# Side-chain swaps in a nanobody against a universal stress protein

The target, a nucleotide-binding UspA-family protein from Actinomycetes: MSVVVGYVPDATGLLAVRQAAQEATWRGTDVVIVNVIGASGYTTPTAADEQHMDSVAALLADGGVAHTVRTVGAEEGVRPAEAILQIADEVSADLIVVGIKRRSAVAKAVLGSTAQRVLTGAVCPVLAVRSDD

The starting nanobody: QVQLQESGGGLVQPGGSLRLSCAASGFNFDFYFISWVRQAPGEGREWVSSIITIAGFTYYADSVKGRFTIARDNVKNTLYLLMDSLKSDDTAVYYCARSDNPPSGGEYDYWGQGTQVTVSS

In silico complex, binder last:
Amino acid sequence: MSVVVGYVPDATGLLAVRQAAQEATWRGTDVVIVNVIGASGYTTPTAADEQHMDSVAALLADGGVAHTVRTVGAEEGVRPAEAILQIADEVSADLIVVGIKRRSAVAKAVLGSTAQRVLTGAVCPVLAVRSDD
Amino acid sequence: QVQLQESGGGLVQPGGSLRLSCAASGFNFDFYFISWVRQAPGEGREWVSSIITIAGFTYYADSVKGRFTIARDNVKNTLYLLMDSLKSDDTAVYYCARSDNPPSGGEYDYWGQGTQVTVSS
């Protein structure tokens, strides 16, 4: 049983990883980071993004949280939400953590399509983390 | 309104040091990647260094690692680039820029005006 976090490489994704680590500590479980490359809501990493993912992994290790990173390519038509939900089922997740952004031309919060699909498809609790800029 | 304003450039001799400043307003520094990007005459823009303060992560291009230090003022929305052991190859206009994503794959959405650094004997 694990805490699963859907990850994007921005401030909201970093906050989601921190929250997932804290939840895993409270639950006595590990963290599974789902990194879906090249999909809407997730940026396509470049060859130089390795520094960033190494830093994320080091943050979890420094906190004493056991973790794995599951990287899924978008070339098979897999959407980020589907990858998150499939991996959560595979590891019998206790919690899914996703980041959401406040995005609107009129300053309204907009729930992205990935977060909407995770919320409707999950069979465990979902924790949404927002960067409130 | 998001604004970035660089300062602290100047003329120095090789081996010298400078401190650049990037003053920010209209947004919270902690939630964005803030980068130094430089452009030498006749060249394209070159990423130099970045920080994302909410996580405490810093990043450096290989060409400046060990010589430059990126740091944030804890009291102000101000970012610094401390440049030591300057070489003539460091001569460029230095820009402060903001992005949502890591520097190597990100598109910058706001730029400062730039500050000139000239290293010559």
């Amino acid at each position: 049983m694990s805490v699963v976090v859907g990850y994007v490489p921005d401030a909201t994704g970093l906050l989601a990883v921190r929250q997932a680590a804290q939840e895993a500590t409270w639950r006595g479980t590990d963290v599974v980071i789902v990194n879906v490359i090249g999909a809407s809501g997730y940026t396509t990493p470049t060859a130089a993004d390795e520094q960033h993912m190494d830093s994320v992994a080091a943050l979890l290790a420094d906190g004493g949280v056991a973790h794995t990173v599951r990287t899924v390519g978008a070339e098979e038509g897999v959407r980020p939400a589907e990858a998150i939900l499939q991996i959560a089922d595979e590891v019998s997740a206790d919690l899914i953590v996703v980041g959401i952004k406040r995005r609107s031309a009129v300053a309204k919060a907009v729930l992205g399509s990935t977060a909407q699909r995770v919320l409707t498809g999950a069979v465990c609790p979902v924790l949404a983390v927002r960067s409130d800029d | 309104q998001v604004q970035l304003q660089e300062s602290g450039g100047g003329l120095v001799q090789p081996g010298g040091s400078l401190r650049l400043s990037c003053a920010a307003s209209g947004f919270n520094f902690d939630f964005y990647f803030i980068s130094w990007v430089r452009q030498a005459p006749g060249e394209g823009r070159e990423w130099v260094s970045s920080i994302i303060t909410i996580a405490g992560f810093t990043y450096y291009a290989d060409s400046v690692k060990g010589r430059f230090t990126i740091a944030r003022d804890n009291v102000k929305n101000t970012l610094y680039l401390l440049m030591d052991s300057l070489k003539s190859d460091d001569t460029a206009v230095y820009y402060c820029a903001r992005s949502d994503n890591p520097p190597s794959g990100g598109e910058y959405d706001y730029w400062g005006q730039g500050t000139q650094v000239t290293v010559s004997s």

The site spans two helical stretches of the target, one bearing Leu14, Leu15 and Arg18, the other Asp49, His52, Ser55 and Leu59. A loop carrying Pro9 and Asp10 and the acidic tail ending at Asp133 complete it. The binder's CDR1 loop reaches the tail, CDR2 lies against the helices, and CDR3 meets Pro9, Asp49 and His52.

Every structure and every effect on binding here comes from computation rather than experiment. Numbering runs sequentially along each chain, without an antibody scheme. Swapped residues always belong to the binder, and their contact partners to the target. Each design is built on and compared with the reference, the best design so far.

## Phe33 to Tyr, Tyr59 to Asn

True or false: these swaps should favor binding over the starting reference. False; they are predicted to disfavor it strongly.

Phe33 in CDR1 and Tyr59 in CDR2 both rest against target His52, and Tyr59 also hydrogen-bonds to it and touches Gln51. The variant has no reliable pose. Short Asn may lack the ring's reach, but neither swap is tested alone.

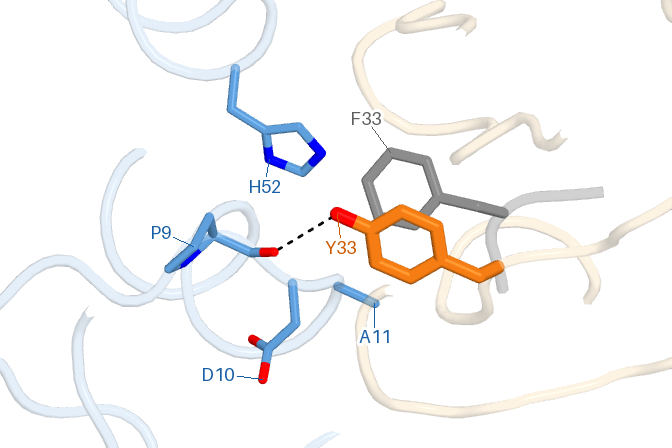
Phe33 to Tyr near target Pro9, Asp10 and His52, with the old side chain gray, the new one orange and target residues blue. These views use one predicted model apiece and draw its polar contacts as dashes; some don't hold up in repeat predictions, and the text doesn't count them.

## Asn28 to Trp, Ala55 to Ile

Can this design be expected to out-bind the reference? No, it falls far short.

Asn28 in CDR1 grazes target Asp133, while Ala55 in CDR2 sits against Leu14. Both swaps add hydrophobic bulk, but the variant's placement is too uncertain to show which is at fault.

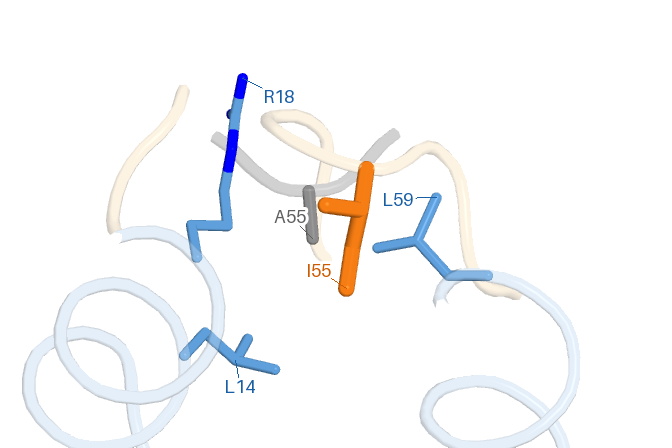
Ala55 to Ile beside target Leu14, Arg18 and Leu59.

## Phe31 to Glu

Does Phe31 to Glu give a stronger or weaker predicted binder than the reference? A much weaker one.

This CDR1 ring lies against target Ala11, Ser131 and Asp133. No dependable pose emerges with Glu, which probably sacrifices that packing while bringing negative charge to an acidic tail.

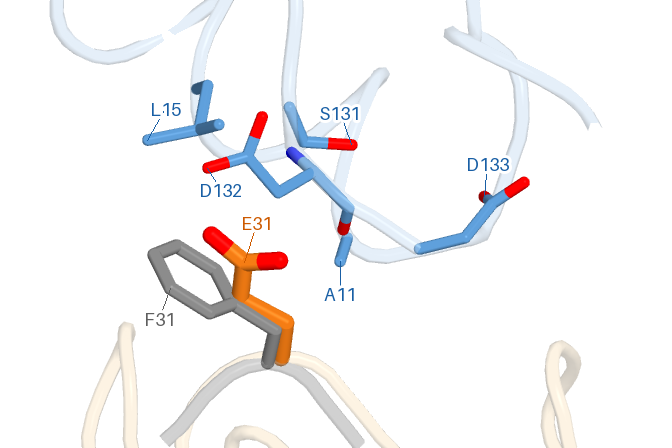
Phe31 to Glu near target Ala11, Ser131, Asp132 and Asp133.

## Asn28 to Asp, Phe31 to Asp, Asn101 to Gly, Gly106 to Leu

Is this design a predicted improvement in binding? No, it is a step backward.

Two acids replace residues near target Asp133, so repulsion is again plausible. In CDR3, Gly removes the Asn101 side chain, whose hydrogen bond reaches the Pro9 backbone, while Gly106 has no lasting contact to lose. The new contacts cannot be established.

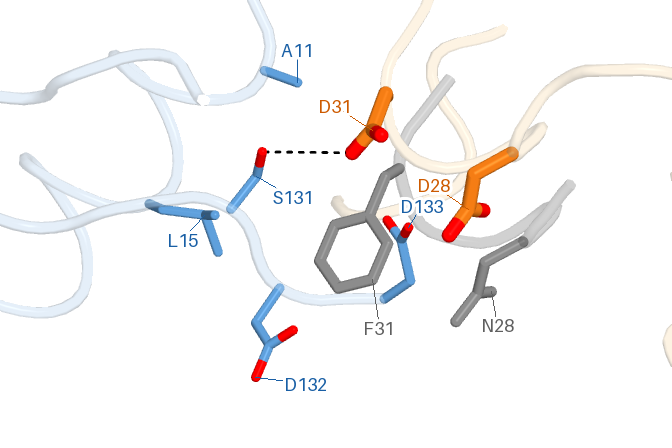
Phe31 to Asp and Asn28 to Asp, with target Ser131, Asp132 and Asp133.

## Pro102 to Trp

Is Pro102 to Trp favorable or unfavorable for modelled binding? Favorable, and this design becomes the reference.

Pro102 in CDR3 touches target Pro9 and His52. Trp keeps His52, reaches Ala48, hydrogen-bonds to Asp49 and forms a backbone-to-backbone hydrogen bond with Pro9. Unlike proline, it offers both a backbone NH and a ring NH, which may explain the gain. Nearby, binder Tyr59 picks up target Ser55, while binder Phe57 loses Leu14, His52 and Val56.

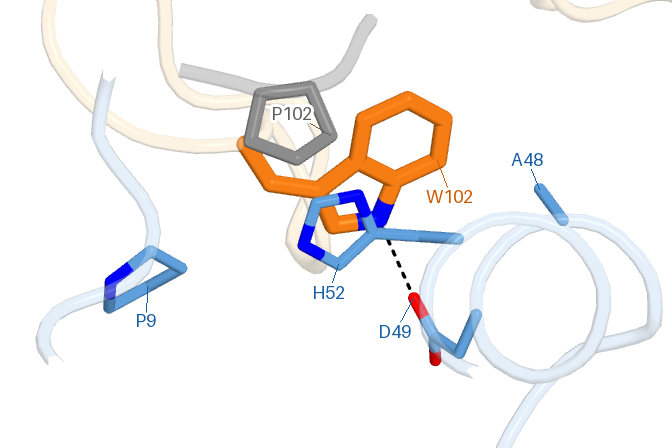
Pro102 to Trp among target Pro9, Ala48, Asp49 and His52.

## Ile52 to Tyr, Ile54 to Trp, Phe57 to His, Trp102 to Met

True or false: these swaps should favor binding. False; predicted binding drops sharply.

In CDR2, Ile52 covers target Ala11 and Leu14, Ile54 meets Leu15, and Phe57 meets Ser55 and Leu59. Larger or more polar rings may fit this largely greasy surface poorly, and Met cannot reproduce Trp102's hydrogen bond to Asp49. Without a trustworthy pose, both explanations remain tentative.

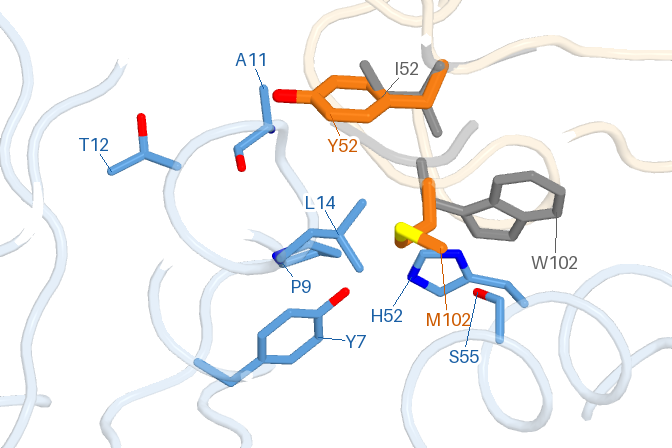
Trp102 to Met and Ile52 to Tyr, laid onto the earlier pose near target Pro9, Leu14 and His52.

## Ala55 to Trp

Can Ala55 to Trp beat the reference in predicted binding? No, it trails by a wide margin.

Ala55 touches target Leu14, and its backbone hydrogen-bonds to Arg18. With Trp, the binder cannot be placed reliably. The double ring may simply be too large for this spot.

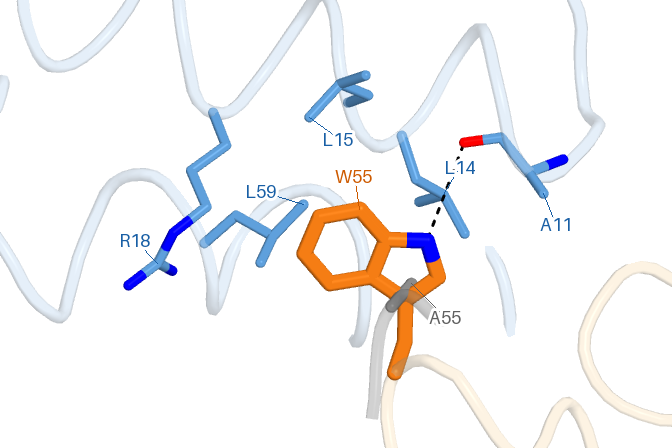
Ala55 to Trp beside target Leu14, Leu15, Arg18 and Leu59.

## Trp102 to Ser, Ser104 to Ile

Which better describes this design, a stronger predicted binder or a weaker one? A far weaker one.

Ser is probably too short to span target Ala48, Asp49 and His52 as Trp102 does. Ser104 only brushes Gly41 and Asp49, and Ile would put a nonpolar group near that acid. The resulting pose is unresolved.

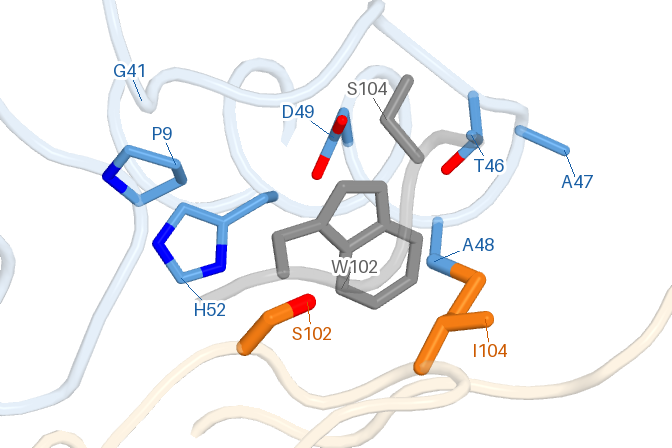
Trp102 to Ser and Ser104 to Ile near target Gly41, Ala48, Asp49 and His52.

## Phe33 to Tyr, Asn101 to Thr

Does this pair improve computed binding? Yes, and both swaps join Trp102 in the reference.

Phe33 lies against target Asp10 and His52. Tyr gives up Asp10 but stays on His52 and adds a hydrogen bond to it, while Thr101 touches Pro9 just as Asn does. The new bond is a plausible contributor, though neither swap is isolated. Tyr33's earlier failure may therefore reflect Asn59 or the absence of Trp102.

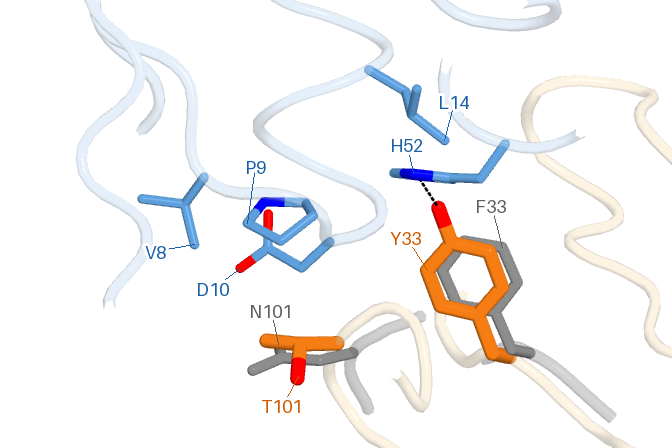
Phe33 to Tyr and Asn101 to Thr, with target Pro9, Asp10 and His52.

## Thr58 to Leu, Trp102 to Gly

Are these swaps expected to help or harm binding? They harm it greatly in the prediction.

Thr58 in CDR2 merely skims target Gln51, whereas Trp102 engages Pro9, Ala48, Asp49 and His52. Losing its ring is the likelier cause, although there is no credible pose to inspect.

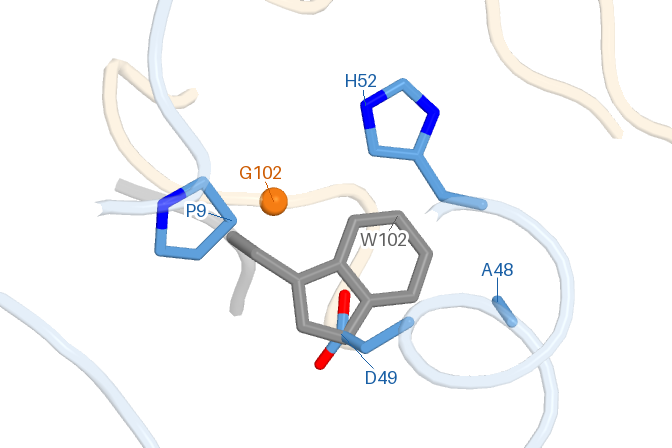
Trp102 to Gly among target Pro9, Ala48, Asp49 and His52.

## Ala55 to Ile, Phe57 to Gly

True or false: this pair should favor binding. False; predicted binding is about the same, so the reference stays.

Ile55 keeps target Leu14 and reaches Leu59, but lacks Ala's backbone bond to Arg18. Gly57 gives up Phe's contacts with Ser55 and Leu59. Gains and losses may cancel, with position 55 taking over Leu59.

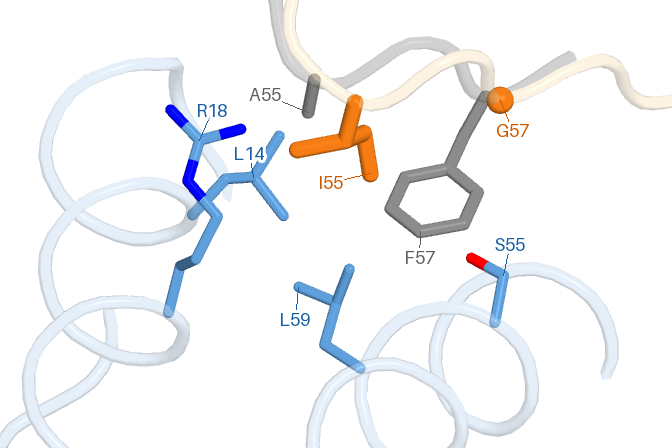
Ala55 to Ile and Phe57 to Gly beside target Leu14, Arg18, Ser55 and Leu59.

## Phe31 to Gly, Tyr33 to Phe, Ile54 to Leu, Trp102 to Phe

Can this design be expected to out-bind the reference? No, it falls far behind.

Gly31 loses the target's tail, Phe33 cannot hydrogen-bond to His52, and Phe102 retains Trp's contacts except the bond to Asp49. Leu54 keeps Leu15 and adds Ala11. Elsewhere, binder Ala55 loses its Arg18 bond, and binder Tyr59 shifts its hydrogen bond from Ser55 to His52. The losses plausibly add up.

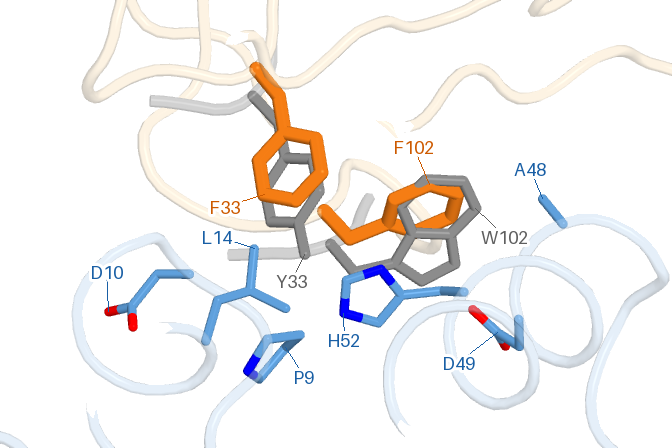
Trp102 to Phe and Tyr33 to Phe near target Pro9, Asp49 and His52.

## Ala55 to Gly, Asp100 to Asn, Ser104 to Arg, Glu107 to Arg

Is this a stronger or weaker modelled binder? A much weaker one.

Gly55 loses target Leu14 and Arg18. In CDR3, Asn100 removes a like-charge encounter with Asp10, but also a salt bridge to target Lys101. Arg104 leans on Tyr42, which Ser only grazes, and position 107 stays out of steady contact. Binder Ile54 and Phe57 gain Leu14 and Ala58, respectively. These mixed changes do not clearly explain so large a drop.

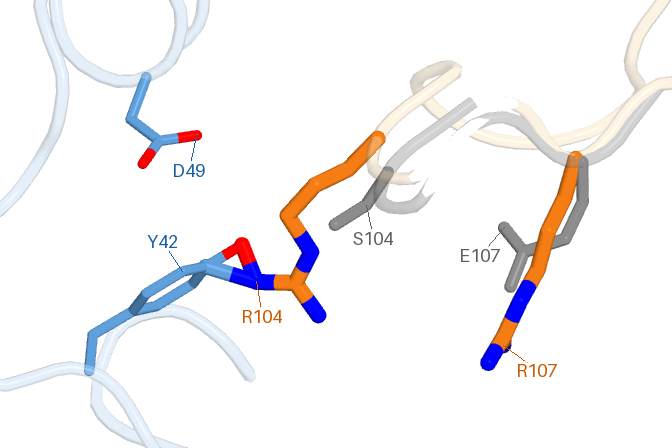
Ser104 to Arg and Glu107 to Arg, with target Tyr42 and Asp49 and the old binder laid onto the new pose.

## Phe31 to Asn, Ala55 to Gln, Thr101 to Trp, Ser104 to Tyr

Is this design an improvement in predicted binding? No, it is a large step backward.

Polar amides replace Phe31 on the target's tail and Ala55 on Leu14. Bulky rings replace Thr101 against Pro9 and Ser104 near Tyr42 and Asp49. Lost packing and crowding are both possible, but the pose is too uncertain to tell.

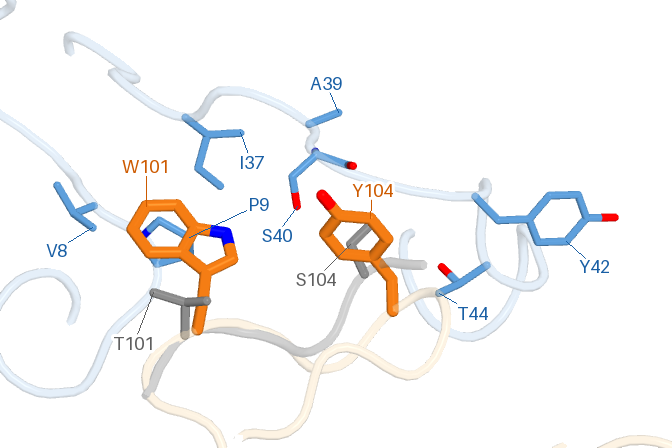
Ser104 to Tyr and Thr101 to Trp, laid onto the earlier pose near target Pro9 and Tyr42.

## Thr53 to Ser, Ile54 to Leu, Ala55 to Phe, Asp100 to Ala

Are these swaps favorable or unfavorable for computed binding? Favorable, and all enter the reference.

Phe55 trades Ala's backbone bond to Arg18 for packing across target Leu14, Leu15, Arg18 and Leu59. Leu54 keeps Leu15, and position 53 has no stable contact either way. Ala100 only brushes the Pro9 region, shedding both the like-charge pairing with Asp10 and the salt bridge to target Lys101. Broader hydrophobic coverage and reduced repulsion may both help, but neither is isolated.

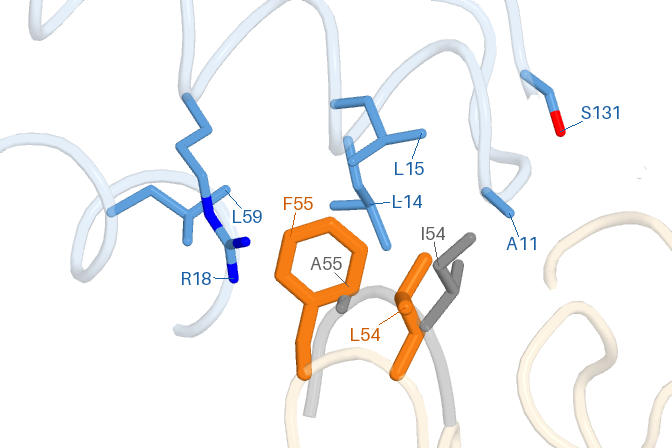
Ala55 to Phe and Ile54 to Leu beside target Leu14, Leu15, Arg18 and Leu59.

## The swaps carried forward

The best design overall: QVQLQESGGGLVQPGGSLRLSCAASGFNFDFYYISWVRQAPGEGREWVSSIISLFGFTYYADSVKGRFTIARDNVKNTLYLLMDSLKSDDTAVYYCARSATWPSGGEYDYWGQGTQVTVSS

It carries Phe33 to Tyr, Thr53 to Ser, Ile54 to Leu, Ala55 to Phe, Asp100 to Ala, Asn101 to Thr and Pro102 to Trp. Its interface is confidently modelled, and it is predicted to bind far better than the start.

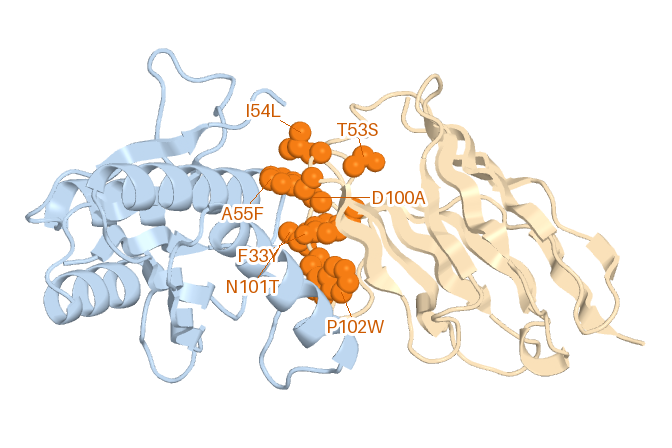
The whole final complex, with the target pale blue, the binder pale orange and side chains that differ from the start as orange spheres.

## What this target wants from a binder

The predictions most clearly favor Trp at binder position 102, where it covers target Ala48 and His52 and hydrogen-bonds to Pro9 and Asp49. They also favor Phe31 against the target's tail and, on evidence from combined swaps, Tyr33 and Tyr59 around His52, offering both rings and hydrogen bonds. Small polar Thr101 and Ser104 flank Trp102 in the best design.

For the target's leucine patch, the predictions favor hydrophobic side chains at binder positions 52, 54 and 55, with Phe55 in the best combination. Phe57 also covers Leu59, but appears dispensable when Ile55 reaches it.

They disfavor acids at position 31 and Trp at 55. Every design replacing Trp102 also fares far worse, though always alongside other swaps, so the predictions argue against giving up that ring and its hydrogen bond.